# Minibinder variants against the Pseudomonas aeruginosa sulfurtransferase TusD homolog

Target, the TusD homolog: MKFAIALFDPPHSPAARRALRFSEAALAGGHEIVRLFFYQDGVHSASANVVSGQDEFDLPAAWRELVERNGLDAVVCIAAALRRGVLNAEEAERYGRPGANLGAPWELSGLGQLHEAAQSADRLVCFGGDR

Starting minibinder, 75 residues: QRYVITPELSKDFLDLFADLKKNGELDPKKVRKFAKKHGLSVDEFYDLALILIAGVDDNGNFHPENIIFDSDMHQ

Predicted starting complex, target first:
């Protein structure tokens, strides 16, 4: 089965932890993740500046490892990211900010990438909120 | 806050993806026009966009029962 995964809750949230566990289980079960899409507060899960506490599961590091190990197409919504202070080197330079906190493997792109993923996947699974 | 998703809104929503910007973004002019037409602020549009992407089918019909949230998978 082909999955698209959308995460819109912040790092260290229960929904973000469940999104990672679901993604790991889907890959272990022989399924495909066609795109991982971080939206709204979920964009912070890709930031290099998120600090995990002592004895806390390091969820940002786990996401990076999963994406890199499996070659996942990992997208962060540019509109949501910019307004939340998540910038790659290009956008940090463009807007004159002190530094970037987003890099490989994460791609900044728009909602068109989520829409395309929803059309190509068998299921779009949404993690966050209580909707 | 819950919004009413009319058939006209869901059909108009599909049209937003016809002409994407180079970086895969929606055209801001189309987004503002859509939001104004349907009584939304631009912020409210982006709050709804995930639900609409997940729930609107290829014919422009909205199927909220087909949206998969992780909380619903644990019922």

The site on the target combined a largely hydrophobic surface, formed by F8, Y39 and the helix bearing L111, L114 and H115, with a strand running from R123 to F127. In the starting design, binder helices 1 and 3 covered the hydrophobic surface, while binder residues 68 to 70 ran along the strand. The binder's tail reached a target helix carrying R18 and F22.

All complexes described here were computed, and the binding outcomes were predicted from them, not measured. Each variant was made from, and compared with, the best design up to that point, called the reference.

## 1. L50→V/D70→Y/D72→Y

The variant combining L50→V/D70→Y/D72→Y slightly underperformed the starting design in silico. In binder helix 3, V50 kept leucine's contacts with target F8 and Y39 but exchanged C126 for L114. In the tail, Y70 retained the backbone hydrogen bond to target C126 and lay against F22 and F127, but gave up aspartate's salt bridge to R18. Binder Y72 only grazed that arginine.

Losing the charge pair may have outweighed the added aromatic contact, although the edits were not tested separately. None was kept.

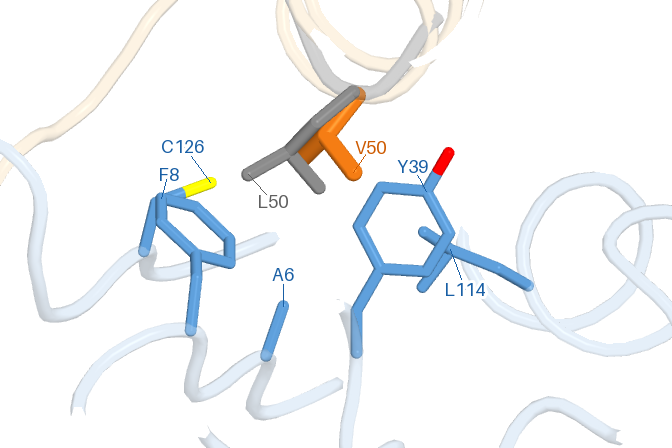
Binder edit L50→V, with the old side chain in gray, the new one in orange, and target A6, F8, Y39, L114 and C126 in blue. Dashes in these pictures mark polar contacts in a single prediction; the discussion ignores those that don't recur across predictions.

## 2. L26→F/L50→P/I67→V

With L26→F/L50→P/I67→V, predicted affinity increased. The larger F26, in a binder loop, rested on target L111, which leucine had hardly reached. P50 set its compact ring against target F8, Y39 and L114, leaving C126. In the binder strand, V67 lightly brushed target L124 and C126, where isoleucine had made no lasting contact.

The pose also shifted, bringing binder L20 onto target L111, binder K21 onto target H115, and the backbone of binder E65 into a hydrogen bond with target R123. A closer hydrophobic fit was a plausible cause, but no single edit could be credited. This variant became the reference.

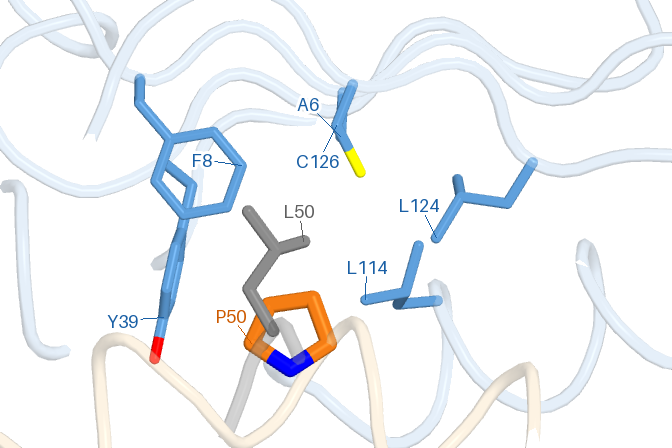
Binder edit L50→P among target A6, F8, Y39, L114, L124 and C126.

## 3. R2→K

R2→K left predicted affinity about the same. Near the binder's N-terminus, the backbone of R2 had formed a hydrogen bond with target D130, whereas K2 found no stable partner. A salt bridge appeared between binder D47 and target R131. These peripheral changes may have cancelled out or mattered little, and R2 stayed.

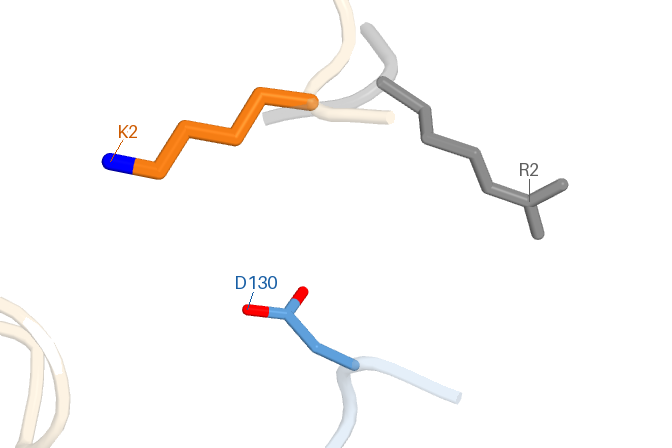
Binder edit R2→K beside target D130.

## 4. L20→I

L20→I was predicted to impair binding. Leucine in binder helix 1 had touched target L111 and G112, while isoleucine reached only L111. Binder H74 also lost contact with target R18. Isoleucine matches leucine in size but branches closer to the backbone, so shape probably mattered more here than hydrophobicity alone. The edit was dropped.

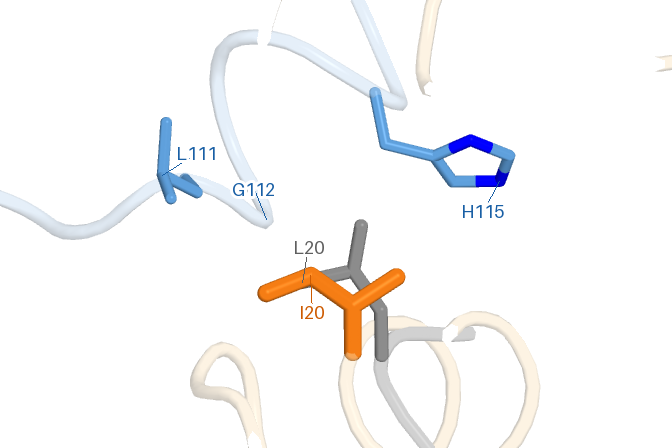
Binder edit L20→I with target L111, G112 and H115.

## 5. Y3→S

The Y3→S variant performed on a par with the reference in silico. The tyrosine, in the binder's N-terminal loop, had only skimmed target D130, and serine made no persistent contact. Elsewhere, binder Q1 and D47 engaged target R131, while binder E65 and M73 lost contacts. The aromatic ring apparently contributed little, and the reference was unchanged.

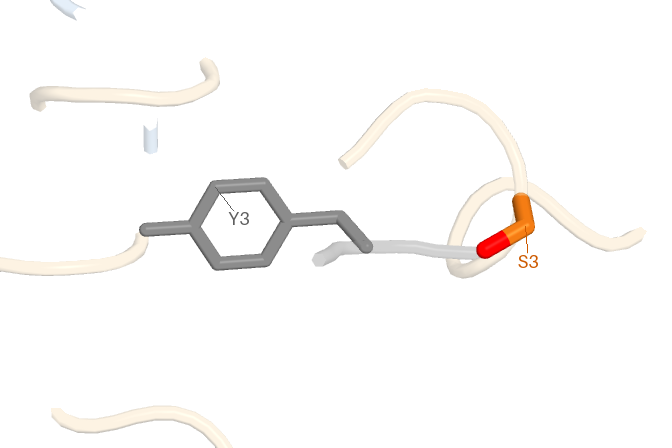
Binder edit Y3→S, with the old binder laid onto the new pose and no target residue near enough to draw.

## 6. N66→E

Predicted affinity decreased with N66→E. In the loop leading into the binder strand, N66 had made a backbone-to-backbone hydrogen bond with target L124, a residue that E66 scarcely met. Binder E65 also lost its bond to target R123, and binder I53 and A54 came away from target L114 and L124, respectively.

Asparagine readily adopts turn conformations that are less favorable for glutamate, so it may have held the loop in position for backbone pairing. N66 was retained.

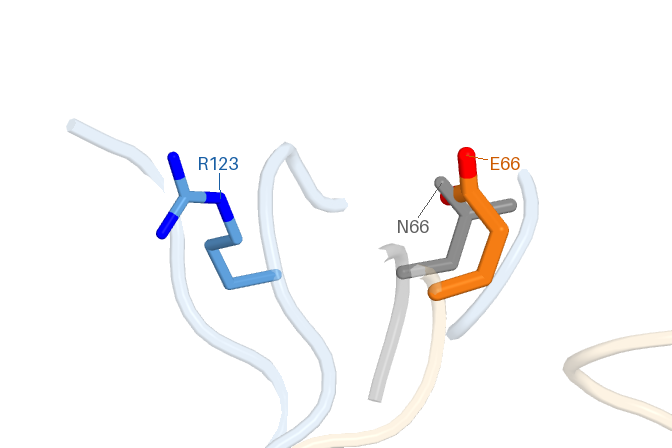
Binder edit N66→E near target R123.

## 7. F17→K

The F17→K variant was predicted to bind slightly better. From binder helix 1, both side chains leaned on target H115, and after the edit binder L20 reached that histidine too. Lysine's long aliphatic stem can supply nonpolar contact, and its slimmer shape may have let the neighboring leucine settle closer. K17 was carried forward in the new reference.

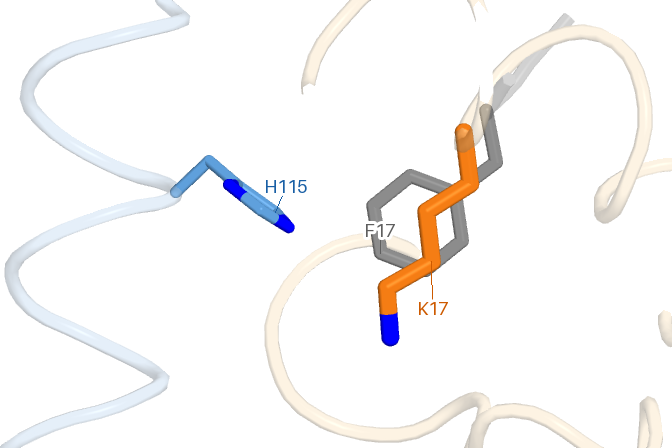
Binder edit F17→K next to target H115.

## 8. H74→V

H74→V made little difference to predicted binding. The histidine in the binder's tail had lain against target R18 and hydrogen-bonded to it, whereas valine, with no polar side-chain group, made only glancing contact. New hydrogen bonds from binder Q1 to target D130 and from binder D70 to the backbone of target G128 may have compensated. The edit was not adopted.

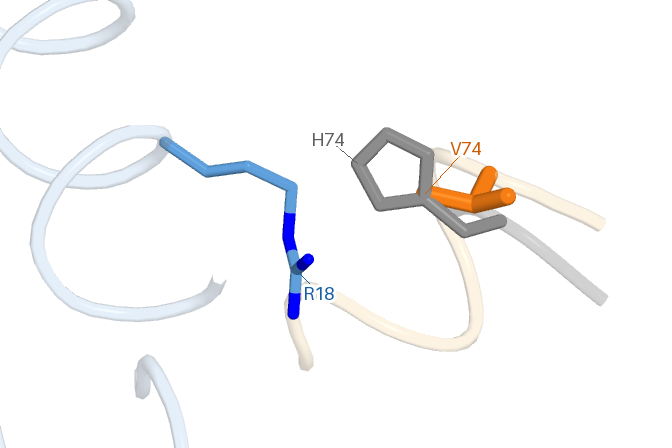
Binder edit H74→V alongside target R18.

## 9. V67→L

V67→L slightly outperformed the reference in silico. Valine in the binder strand had been at the limit of contact with target L124 and C126, while leucine sat against L124. With no other contact changes, the small gain might have reflected a somewhat larger hydrophobic side chain beside this nonpolar patch. The L67 variant became the reference.

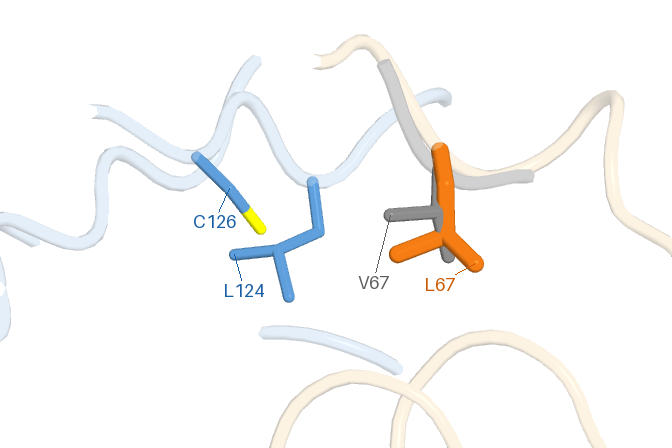
Binder edit V67→L with target L124 and C126.

## 10. P50→A

Predicted affinity decreased sharply with P50→A. Alanine in binder helix 3 still met target F8 and Y39 but no longer reached L114, and neither did binder I53. Farther away, binder K17 left target H115, and binder G24 lost its backbone hydrogen bond to target G112. New hydrogen bonds to target Q40 and D130 did not make up the difference.

Proline both offers a nonpolar ring and constrains the backbone. The spread of the losses suggested that it helped seat the binder against the target helix, and it was kept.

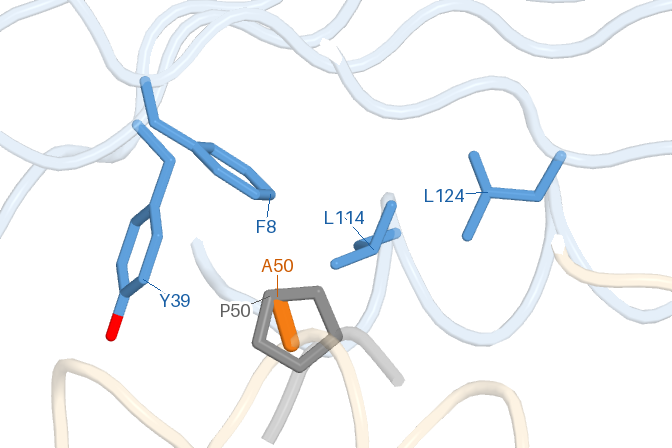
Binder edit P50→A amid target F8, Y39, L114 and L124.

## 11. L67→F

The L67→F variant was predicted to bind about as well as the reference. Phenylalanine in the binder strand contacted target L124, as leucine had. Binder R2 gained a hydrogen bond to target D130 but approached the like-charged R131, and binder E65 lost its bond to target R123. The position seemed to accommodate a ring without benefiting from it, so L67 remained.

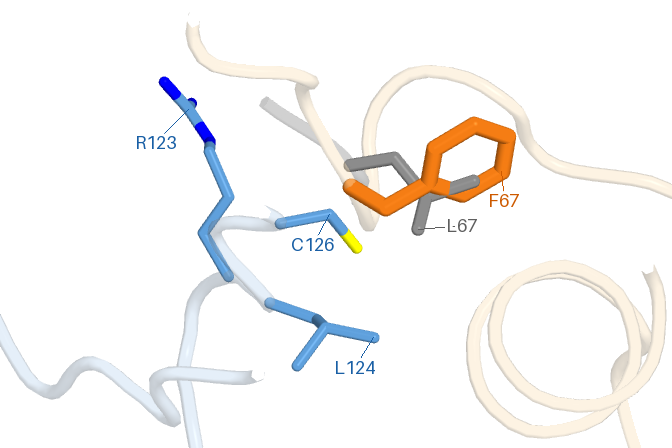
Binder edit L67→F near target R123, L124 and C126.

## 12. L67→I

L67→I, which restored the starting residue, was essentially neutral in silico. Isoleucine made only faint contact with target L124 and C126, and the backbone of binder Q75 gained a hydrogen bond to target R18. The tie suggested that close contact between this strand position and target L124 was a minor contribution at most. The reference kept leucine.

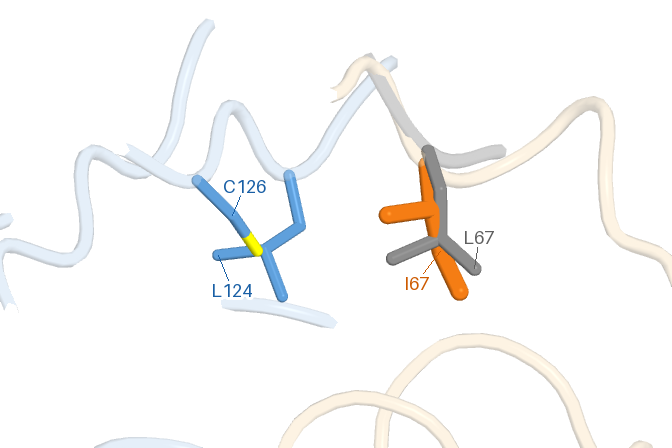
Binder edit L67→I beside target L124 and C126.

## 13. L20→M

With L20→M, the design was predicted to bind slightly worse. Methionine in binder helix 1 preserved leucine's contacts with target L111 and H115, but binder K17 lost touch with H115, while binder S71 gained a hydrogen bond to target D130. The longer, more flexible side chain may have fitted less neatly around the histidine. The edit was set aside.

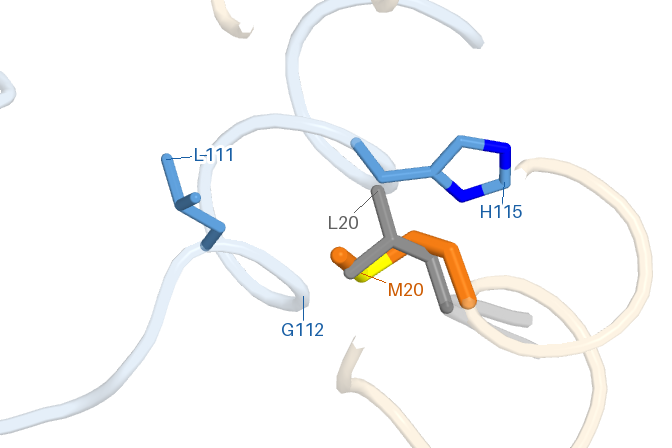
Binder edit L20→M near target L111, G112 and H115.

## 14. I68→V

Predicted affinity held steady after I68→V. In the binder strand, valine maintained both the packing against target R123 and V125 and the backbone hydrogen bonds to L124 and C126. Binder R2 and D47 also picked up contacts with target R131. Isoleucine and valine are both β-branched and suit strands, which probably explained the tolerance. I68 stayed in the reference.

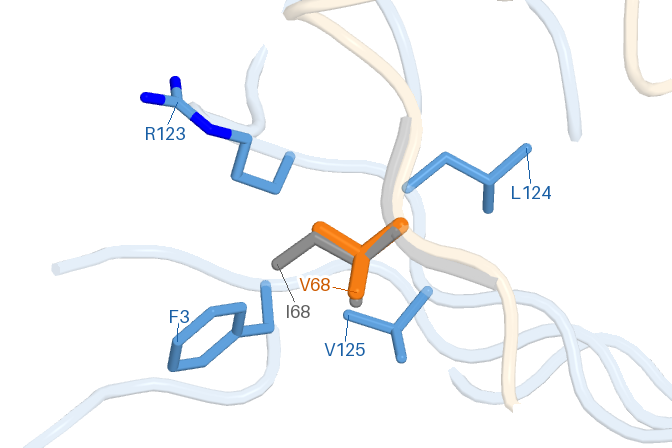
Binder edit I68→V with target F3, R123, L124 and V125.

## 15. E65→K

The charge reversal E65→K underperformed the reference in silico. The backbone of E65, in the loop before the binder strand, had hydrogen-bonded to target R123, but K65 made only marginal contact there. Binder A54 also separated from target L124. A positive charge near the arginine may have unsettled the loop, although glutamate had shown no salt bridge and the contacts left the cause uncertain. E65 was retained.

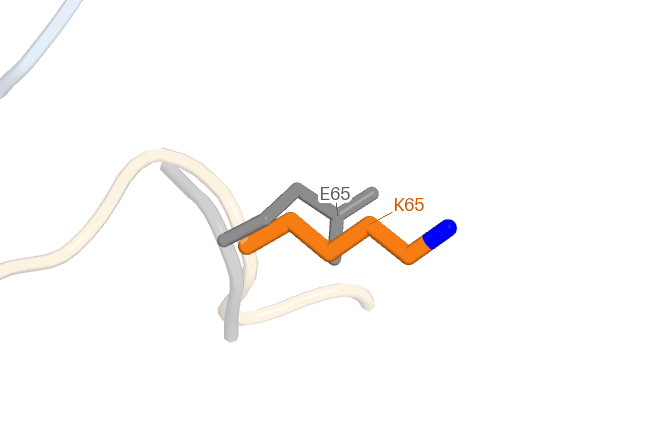
Binder edit E65→K, with no target residue close enough to be drawn.

## The final design and what the target wants

The best design overall was variant 9, carrying F17→K/L26→F/L50→P/I67→L relative to the start. It was predicted to bind far better than the starting design, and its interface was modelled with confidence.

Final sequence: QRYVITPELSKDFLDLKADLKKNGEFDPKKVRKFAKKHGLSVDEFYDLAPILIAGVDDNGNFHPENLIFDSDMHQ

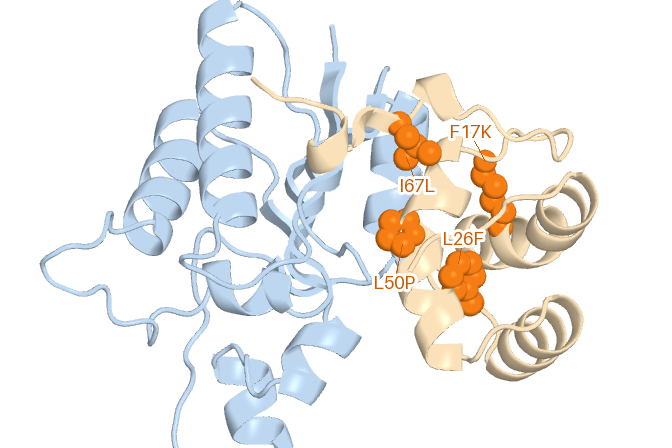
The whole final complex, with the target in pale blue, the binder in pale orange and the side chains that differ from the start as orange spheres.

The predictions favored a close nonpolar fit over target F8, Y39, L111, L114 and H115, supplied chiefly by binder L20, F26, Y46, P50 and I53. Proline was strongly preferred to alanine at position 50, and leucine to isoleucine or, narrowly, methionine at 20. Lysine had a slight edge over phenylalanine at 17, while F26 was never tested alone.

They also favored backbone pairing of binder N66, I68 and D70 with target L124 and C126. Either isoleucine or valine served at 68, and a hydrophobic side chain larger than valine suited 67. Binder D70 supplied a salt bridge to target R18, though its separate value was not established.

The edits to avoid, by these predictions, were alanine at 50 above all, then isoleucine at 20, lysine at 65 and glutamate at 66. The last two showed that a side chain could matter even where its residue met the target through the backbone. Edits near the binder's ends, at 2, 3 and 74, made little predicted difference.